# Side-chain replacements in a nanobody designed against a response regulator

The target, a response regulator transcription factor from the Terrabacteria group, possibly one domain of it: MSQILIIEDEPRIAAFLEKGLRKHGYETAIATDGAEALKMVQQESFDLLLLDLGLPVKDGWTVLKELKQTQQNVPNVIILTARADDSDRFNSVQLGAKDYITKPFRLNELISRVQSILAGQ

The starting nanobody: QVQLQESGGGLVQAGGSLRLSCAASGRTSSIKAMGWFRQAPGKEREFVATINWKSGSTYYTDSVKGRFTISRDNAKNTVYLQMNSLKPDDTAVYYCAALVEVRSPGGVHRLTVYWGQGTQVTVSS

The two are predicted to dock like this:
């Protein structure tokens, strides 16, 4: 069973994602800032991260960079964010993100992207 | 699939200018943006400039603002980087990049970046 870390500081968005992903058979955990997320990735194995760029404490850019620097097996990453700047898209994919989805998004489309990325394992 | 071909690199004295070109071919209709990155010896590849393919909006890293200009020619599927007031610190391999949205038969979207082979820019003091 695939395990997904939701990294999102907006509680309603995090709960929406968790409910939708669990309904589709995924296990989920939630981190509400970048420092919490990095700690959790060190302590257990995740198949996918759903990562907001605009996190408190450590932003999503810092999370991506530190994962790349410290992890032998970096989990798959989908960026979910309100930021639509093309430089942000380029930079996140350069840092290893597999997809970049702007808010607002449709849950069914997110689920389809998650399934496609995890099936490629 | 998108193929990228850079040209225009070379050796130039500090204070000089170069113009890089990058022509895109293949499935270019899915390009969302094009840009330039560079990698100096012993450093990570770093972002330089990007241009949105539809709107033409540009963005630059701070160290090149006012000196570098990115532009596009839609008819030729080509992006340019005009580099003025070059400094020894600008010495690097410059890579063209294309941000492409890939849509699978199941309707799934994802982003990928296609890279050129790189062109060497050397700025002598």

The site centers on a target helix bearing D86, S87, R89, F90, V93 and Q94. Binder A33, F37, T50, A97, L99 and V113 gather around its F90, while CDR3 extends to a second helix at target R113 and S116. Numbering is sequential along each chain and follows no antibody scheme. Replacements always refer to the binder. All structures and outcomes here are model predictions, untested by experiment.

Variant 1. What is modeled here is L99D with P105G and V108P, and the set appears to impair binding. In CDR3, binder L99 lies against target R89 and F90, V108 meets target S112, R113 and S116, and P105 has no stable contact. The variant cannot be placed reliably. Charge beside an aromatic ring and altered loop flexibility are both possible causes. The starting design remains the running best.

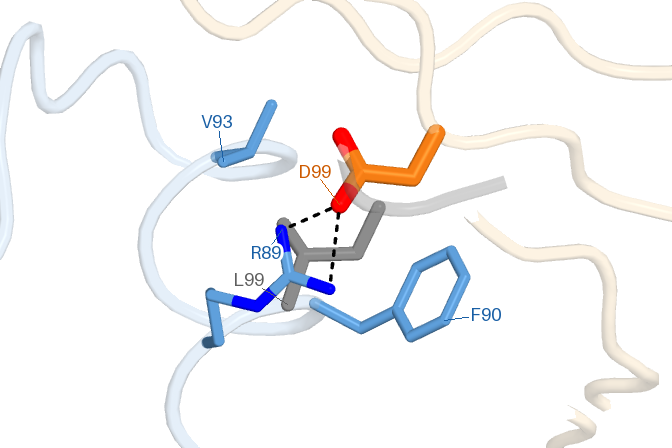
L99D beside target R89, F90 and V93, with the old side chain gray, the new one orange and target residues blue, as in all close-ups. Dashes in these pictures mark polar contacts in a single prediction; only those that persist from model to model count as bonds in the text.

Variant 2. In silico, the affinity of the A97Y, L99I, L111W variant declines relative to the running best. Binder A97 and L99 originally touch target F90, and binder L99 and L111 touch target R89. No dependable binding mode emerges. Two larger rings and a shifted branch point may crowd this part of CDR3, and none is kept.

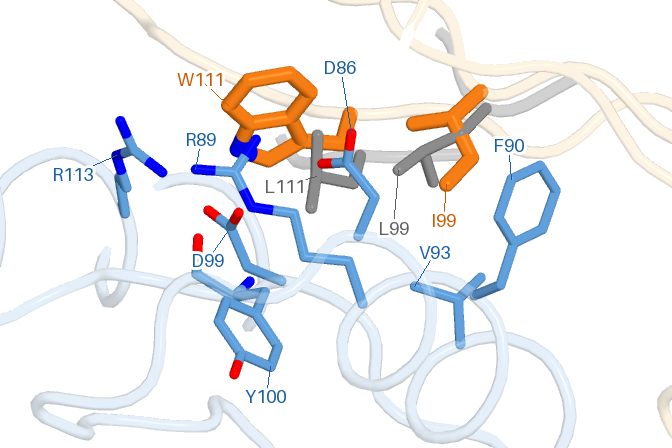
L111W and L99I, overlaid on the earlier pose, near target R89, F90 and V93.

Variant 3. Summary for N52T, Y59F and A98L: a predicted setback. In CDR2, binder N52 hydrogen-bonds to target D86 and Y59 rests on target S87, while A98 in CDR3 grazes target F90. The variant's position is uncertain. The shorter threonine may fail to reach the aspartate, but the three effects cannot be separated, and all are dropped.

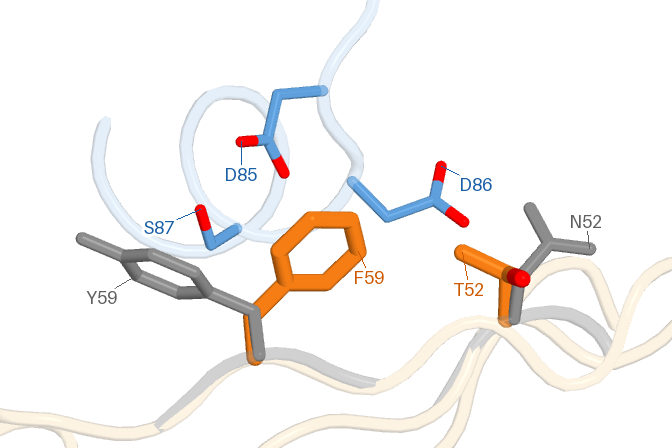
Y59F and N52T, overlaid on the earlier pose, with target D85, D86 and S87.

Variant 4. V113L, computed against the running best, is negative for binding. Binder V113 in CDR3 sits against target F90 and V93, whereas the leucine variant finds no clear docking position. Both side chains are hydrophobic and nothing else changes, which suggests that this spot needs valine's compact, branched shape. Valine stays.

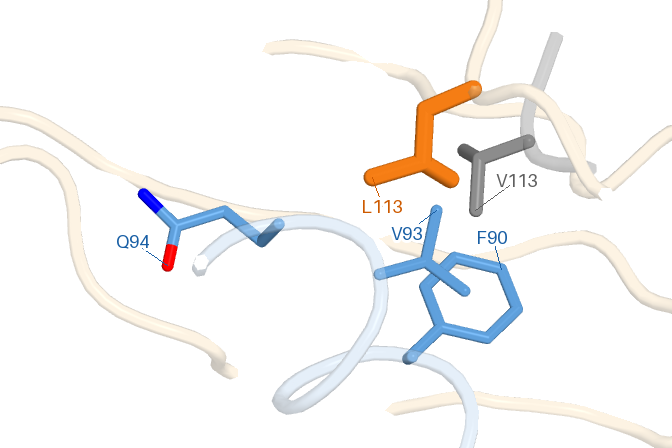
V113L with target F90, V93 and Q94.

Variant 5. Modeled together, Y59S, H109Y and L111I appear to enhance binding. Binder residue 59 goes from resting on target S87 to only brushing it. Residue 109, which lay against target R113, now forms a hydrogen bond with it involving the backbone. Residue 111 leaves target R89 for V93 and the strand residues D99 and Y100, where an aliphatic side chain can cover nonpolar surface. This shift may underlie the gain, though no replacement is isolated. All three enter the running best.

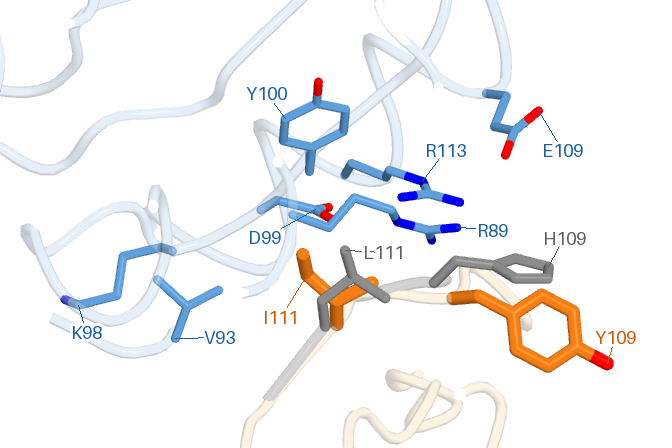
L111I and H109Y with target R89, V93, D99, Y100 and R113.

Variant 6. In silico, affinity falls far below the running best with G35L, A97P and V108L. Binder G35 in CDR1 just reaches target F90, A97 lies against that ring, and V108 contacts target S112 and R113. The model gives no trustworthy complex. Leucine at 35 may fill space that F90 needs, and proline at 97 removes a backbone hydrogen-bond donor at the base of CDR3. The set is discarded.

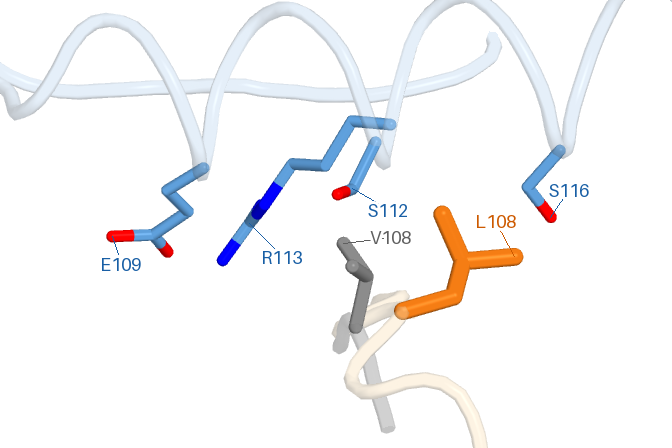
V108L, overlaid on the earlier pose, with target E109, S112, R113 and S116.

Variant 7. Summary for S59N, A97V and S104N: a setback in predicted binding. Binder S59 has only marginal contact with target S87, A97 touches target F90, and S104 in CDR3 hydrogen-bonds to target S116. Each side chain grows, and the placement becomes unreliable. Crowding at F90 or loss of the serine's bond could be responsible. The running best is unchanged.

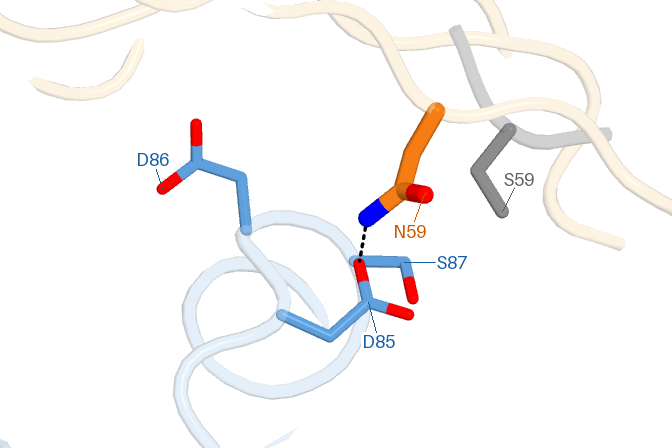
S59N with target D85, D86 and S87.

Variant 8. The computed outcome for S104N, Y109W and V113H is strongly negative for binding. Binder S104 and Y109 previously make hydrogen bonds to target S116 and R113, respectively, and the variant has no well-defined pose. Histidine puts a larger, polar ring where binder V113 meets target F90 and V93. That is a plausible cause given variant 4, although the other replacements may contribute. None is retained.

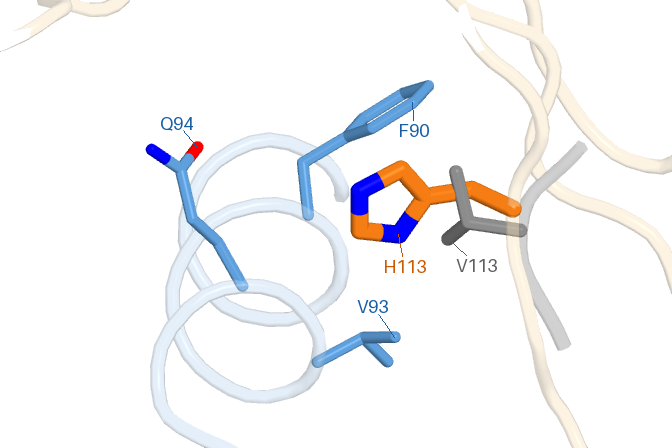
V113H with target F90, V93 and Q94.

Variant 9. What is modeled in this case is K32L, and it appears to enhance binding. The CDR1 lysine has no lasting target contact, and the leucine only skims target R89. New contacts arise in CDR3, where binder V108 meets target G120, Y109 meets target D99, and R110 meets target K98. The gain belongs to this single replacement, but its own slight contact hardly explains it. Removing a positive charge near R89, or letting the loops settle differently, may help. K32L joins the running best.

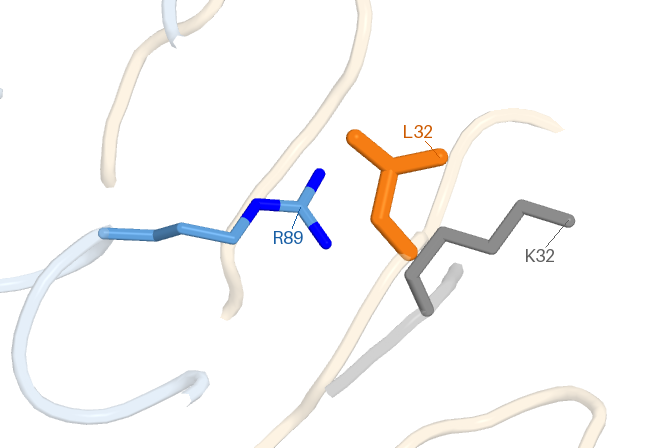
K32L with target R89.

Variant 10. In silico, the S59L, V108Y, T112I variant's affinity declines sharply. In the running best, binder S59 hydrogen-bonds to target D85, V108 rests on target G120, and T112 in CDR3 lightly touches target V93. The variant is not convincingly docked. Leucine cannot keep the serine's bond, and tyrosine may be too large for a close approach to the helix at G120. The combination is set aside.

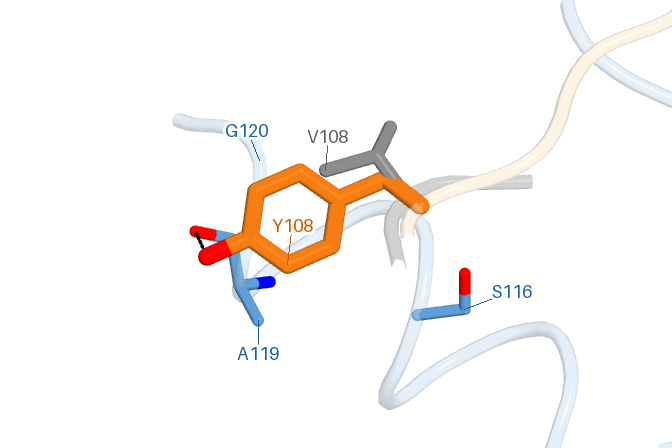
V108Y with target S116, A119 and G120.

Variant 11. Summary for S59L, I111L and T112I: a predicted improvement. Binder residue 59 trades its hydrogen bond with target D85 for packing against it, and residue 112 still only grazes target V93. Leucine at 111 keeps the isoleucine's contacts with target V93 and D99 and its backbone-to-backbone hydrogen bond with target K98, and also reaches target Y100. Binder W115 gains a hydrogen bond to target Q94, while binder R110 lies close to the like-charged K98. Because S59L and T112I also occur in variant 10, V108Y becomes the likely cause of that loss, although I111L differs too. This variant becomes the running best.

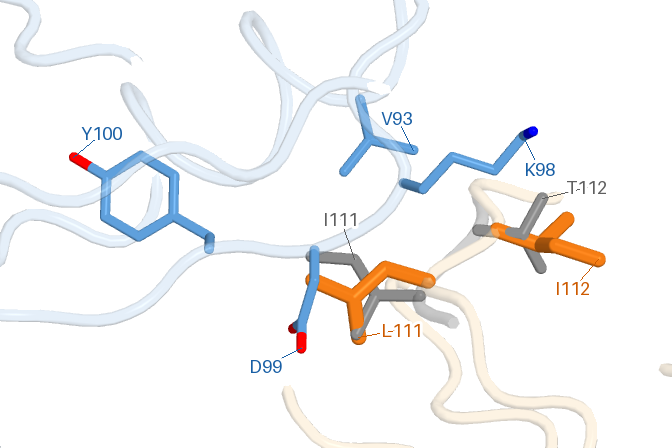
I111L and T112I with target V93, K98, D99 and Y100.

Variant 12. Computed against the running best, L32Y with R110D and L111V is markedly negative for binding. Binder L32 brushes target R89, R110 lies against target K98, and L111 spans target V93, D99 and Y100. Aspartate might be expected to suit the lysine better than arginine does, yet no reliable complex forms in the model. Shorter side chains at 110 and 111 may lose packing, or tyrosine may fit poorly at 32. All three are rejected.

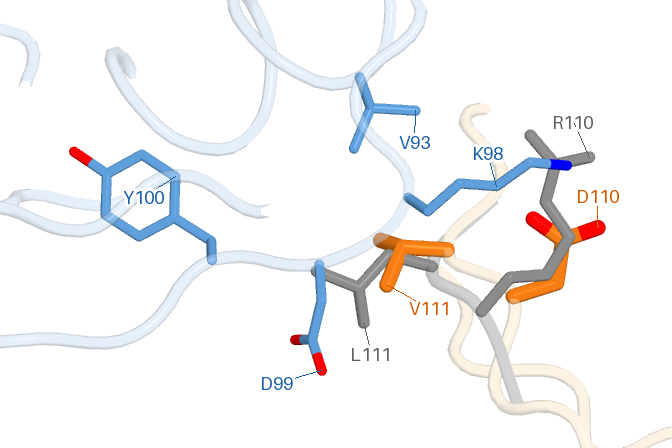
L111V and R110D with target V93, K98, D99 and Y100.

Variant 13. A97F, A98G and V113Q are modeled together and appear to impair binding severely. All three original binder residues border target F90, A98 only faintly, and V113 also touches target V93. The variant's orientation is unresolved. Added bulk at 97, a looser backbone at 98 and a polar amide at 113 could each disturb the ring's nonpolar surroundings. None is carried forward.

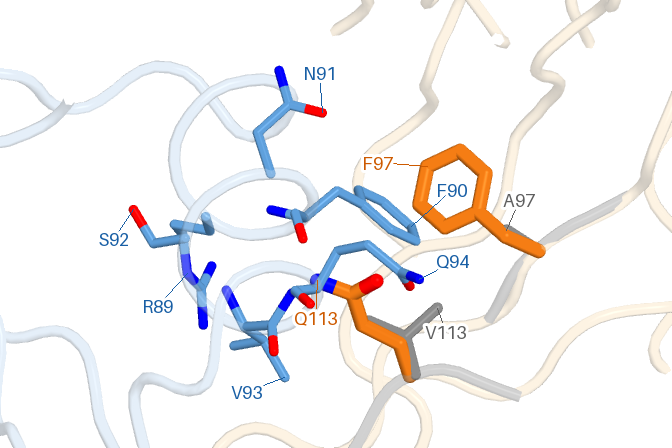
V113Q and A97F, overlaid on the earlier pose, near target F90, V93 and Q94.

Variant 14. In silico, L99D alone leaves affinity far below that of the running best. Binder L99 covers target R89, F90 and V93, and with aspartate the model cannot settle on a pose. Any pairing with R89 apparently fails to repay the lost hydrophobic packing and the cost of burying a charge. This replacement may therefore also account for variant 1. Leucine stays.

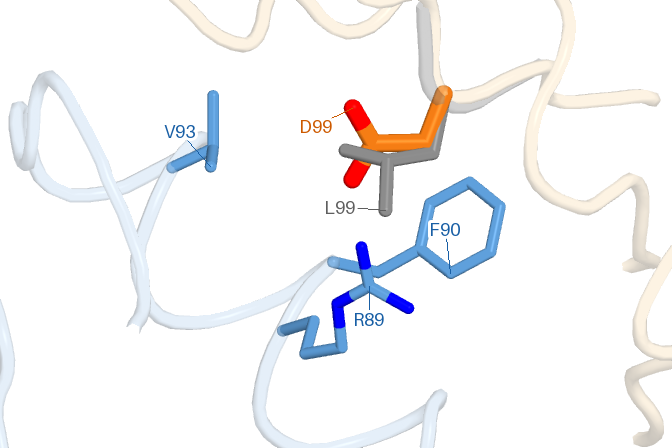
L99D, overlaid on the earlier pose, with target R89, F90 and V93.

Variant 15. Summary for A97L, L111D and I112V: a large predicted setback. Binder A97 adjoins target F90, L111 contacts target V93, D99 and Y100, and I112 is peripheral to V93. No credible docking results. Aspartate at 111 would bring negative charge to nonpolar surface beside target D99, and leucine at 97 may crowd F90. The running best stands.

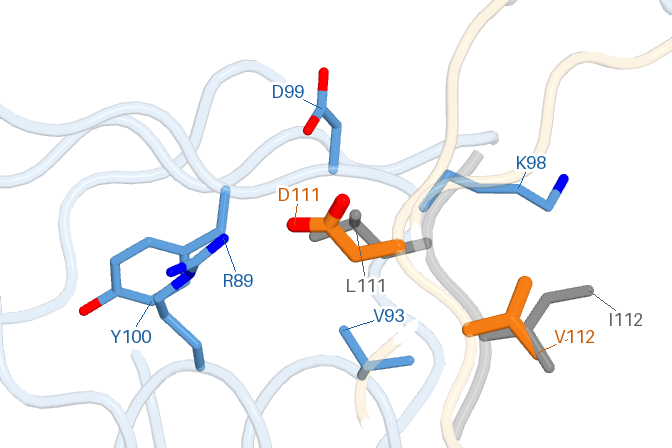
L111D and I112V, overlaid on the earlier pose, near target V93, K98, D99 and Y100.

Variant 16. For L32F, A33R and L99R, the computed outcome is strongly negative for binding. Binder L32 skims target R89, A33 in CDR1 fits against target D86 and F90, and L99 covers target R89, F90 and V93. The variant lacks a dependable placement. Although arginine at 33 could in principle pair with D86, both arginines probably add too much bulk and charge around F90, near target R89. The set is not adopted.

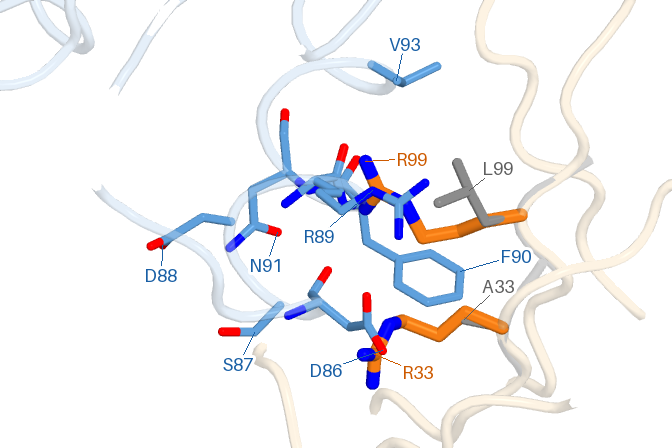
L99R and A33R, overlaid on the earlier pose, near target D86, R89, F90 and V93.

The best design overall is variant 11: QVQLQESGGGLVQAGGSLRLSCAASGRTSSILAMGWFRQAPGKEREFVATINWKSGSTLYTDSVKGRFTISRDNAKNTVYLQMNSLKPDDTAVYYCAALVEVRSPGGVYRLIVYWGQGTQVTVSS

It differs from the start by K32L, Y59L, H109Y and T112I, with position 111 back at leucine. Its predicted binding is far better than the starting design's, and the modeled interface is moderately confident.

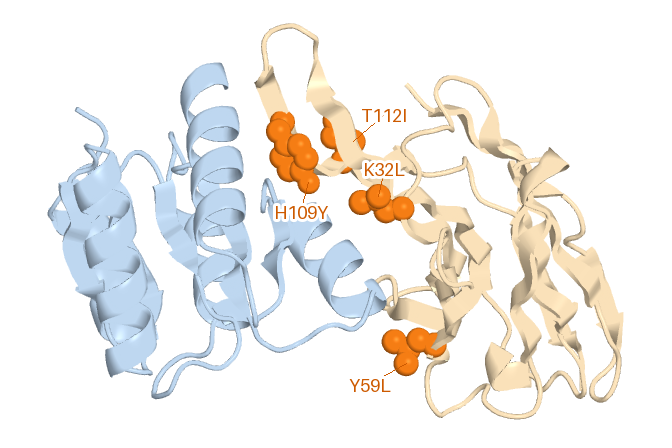
The final complex, with the target pale blue, the binder pale orange and side chains that differ from the start as orange spheres.

The predictions favor a close, nonpolar enclosure for target F90 and V93, built from binder A33, F37, T50, A97, L99 and V113. Single replacements support leucine over aspartate at 99, valine over leucine at 113, and leucine over lysine at the peripheral position 32. Alanine at 97 is also favored, though its alternatives appear only in combinations.

Beyond this core, the models favor leucine or isoleucine at binder 111, packed on target V93, D99 and Y100, with its backbone bonded to target K98. Binder Y109 hydrogen-bonds to target D99, R113 and S116, and the compact V108 rests on target G120. Binder N52 and W115 supply hydrogen bonds to target D86 and Q94, while position 59 accommodates serine or leucine near target D85. The predictions disfavor extra bulk or polarity around F90, and charged replacements at packing positions, even where an opposite charge lies nearby on the target.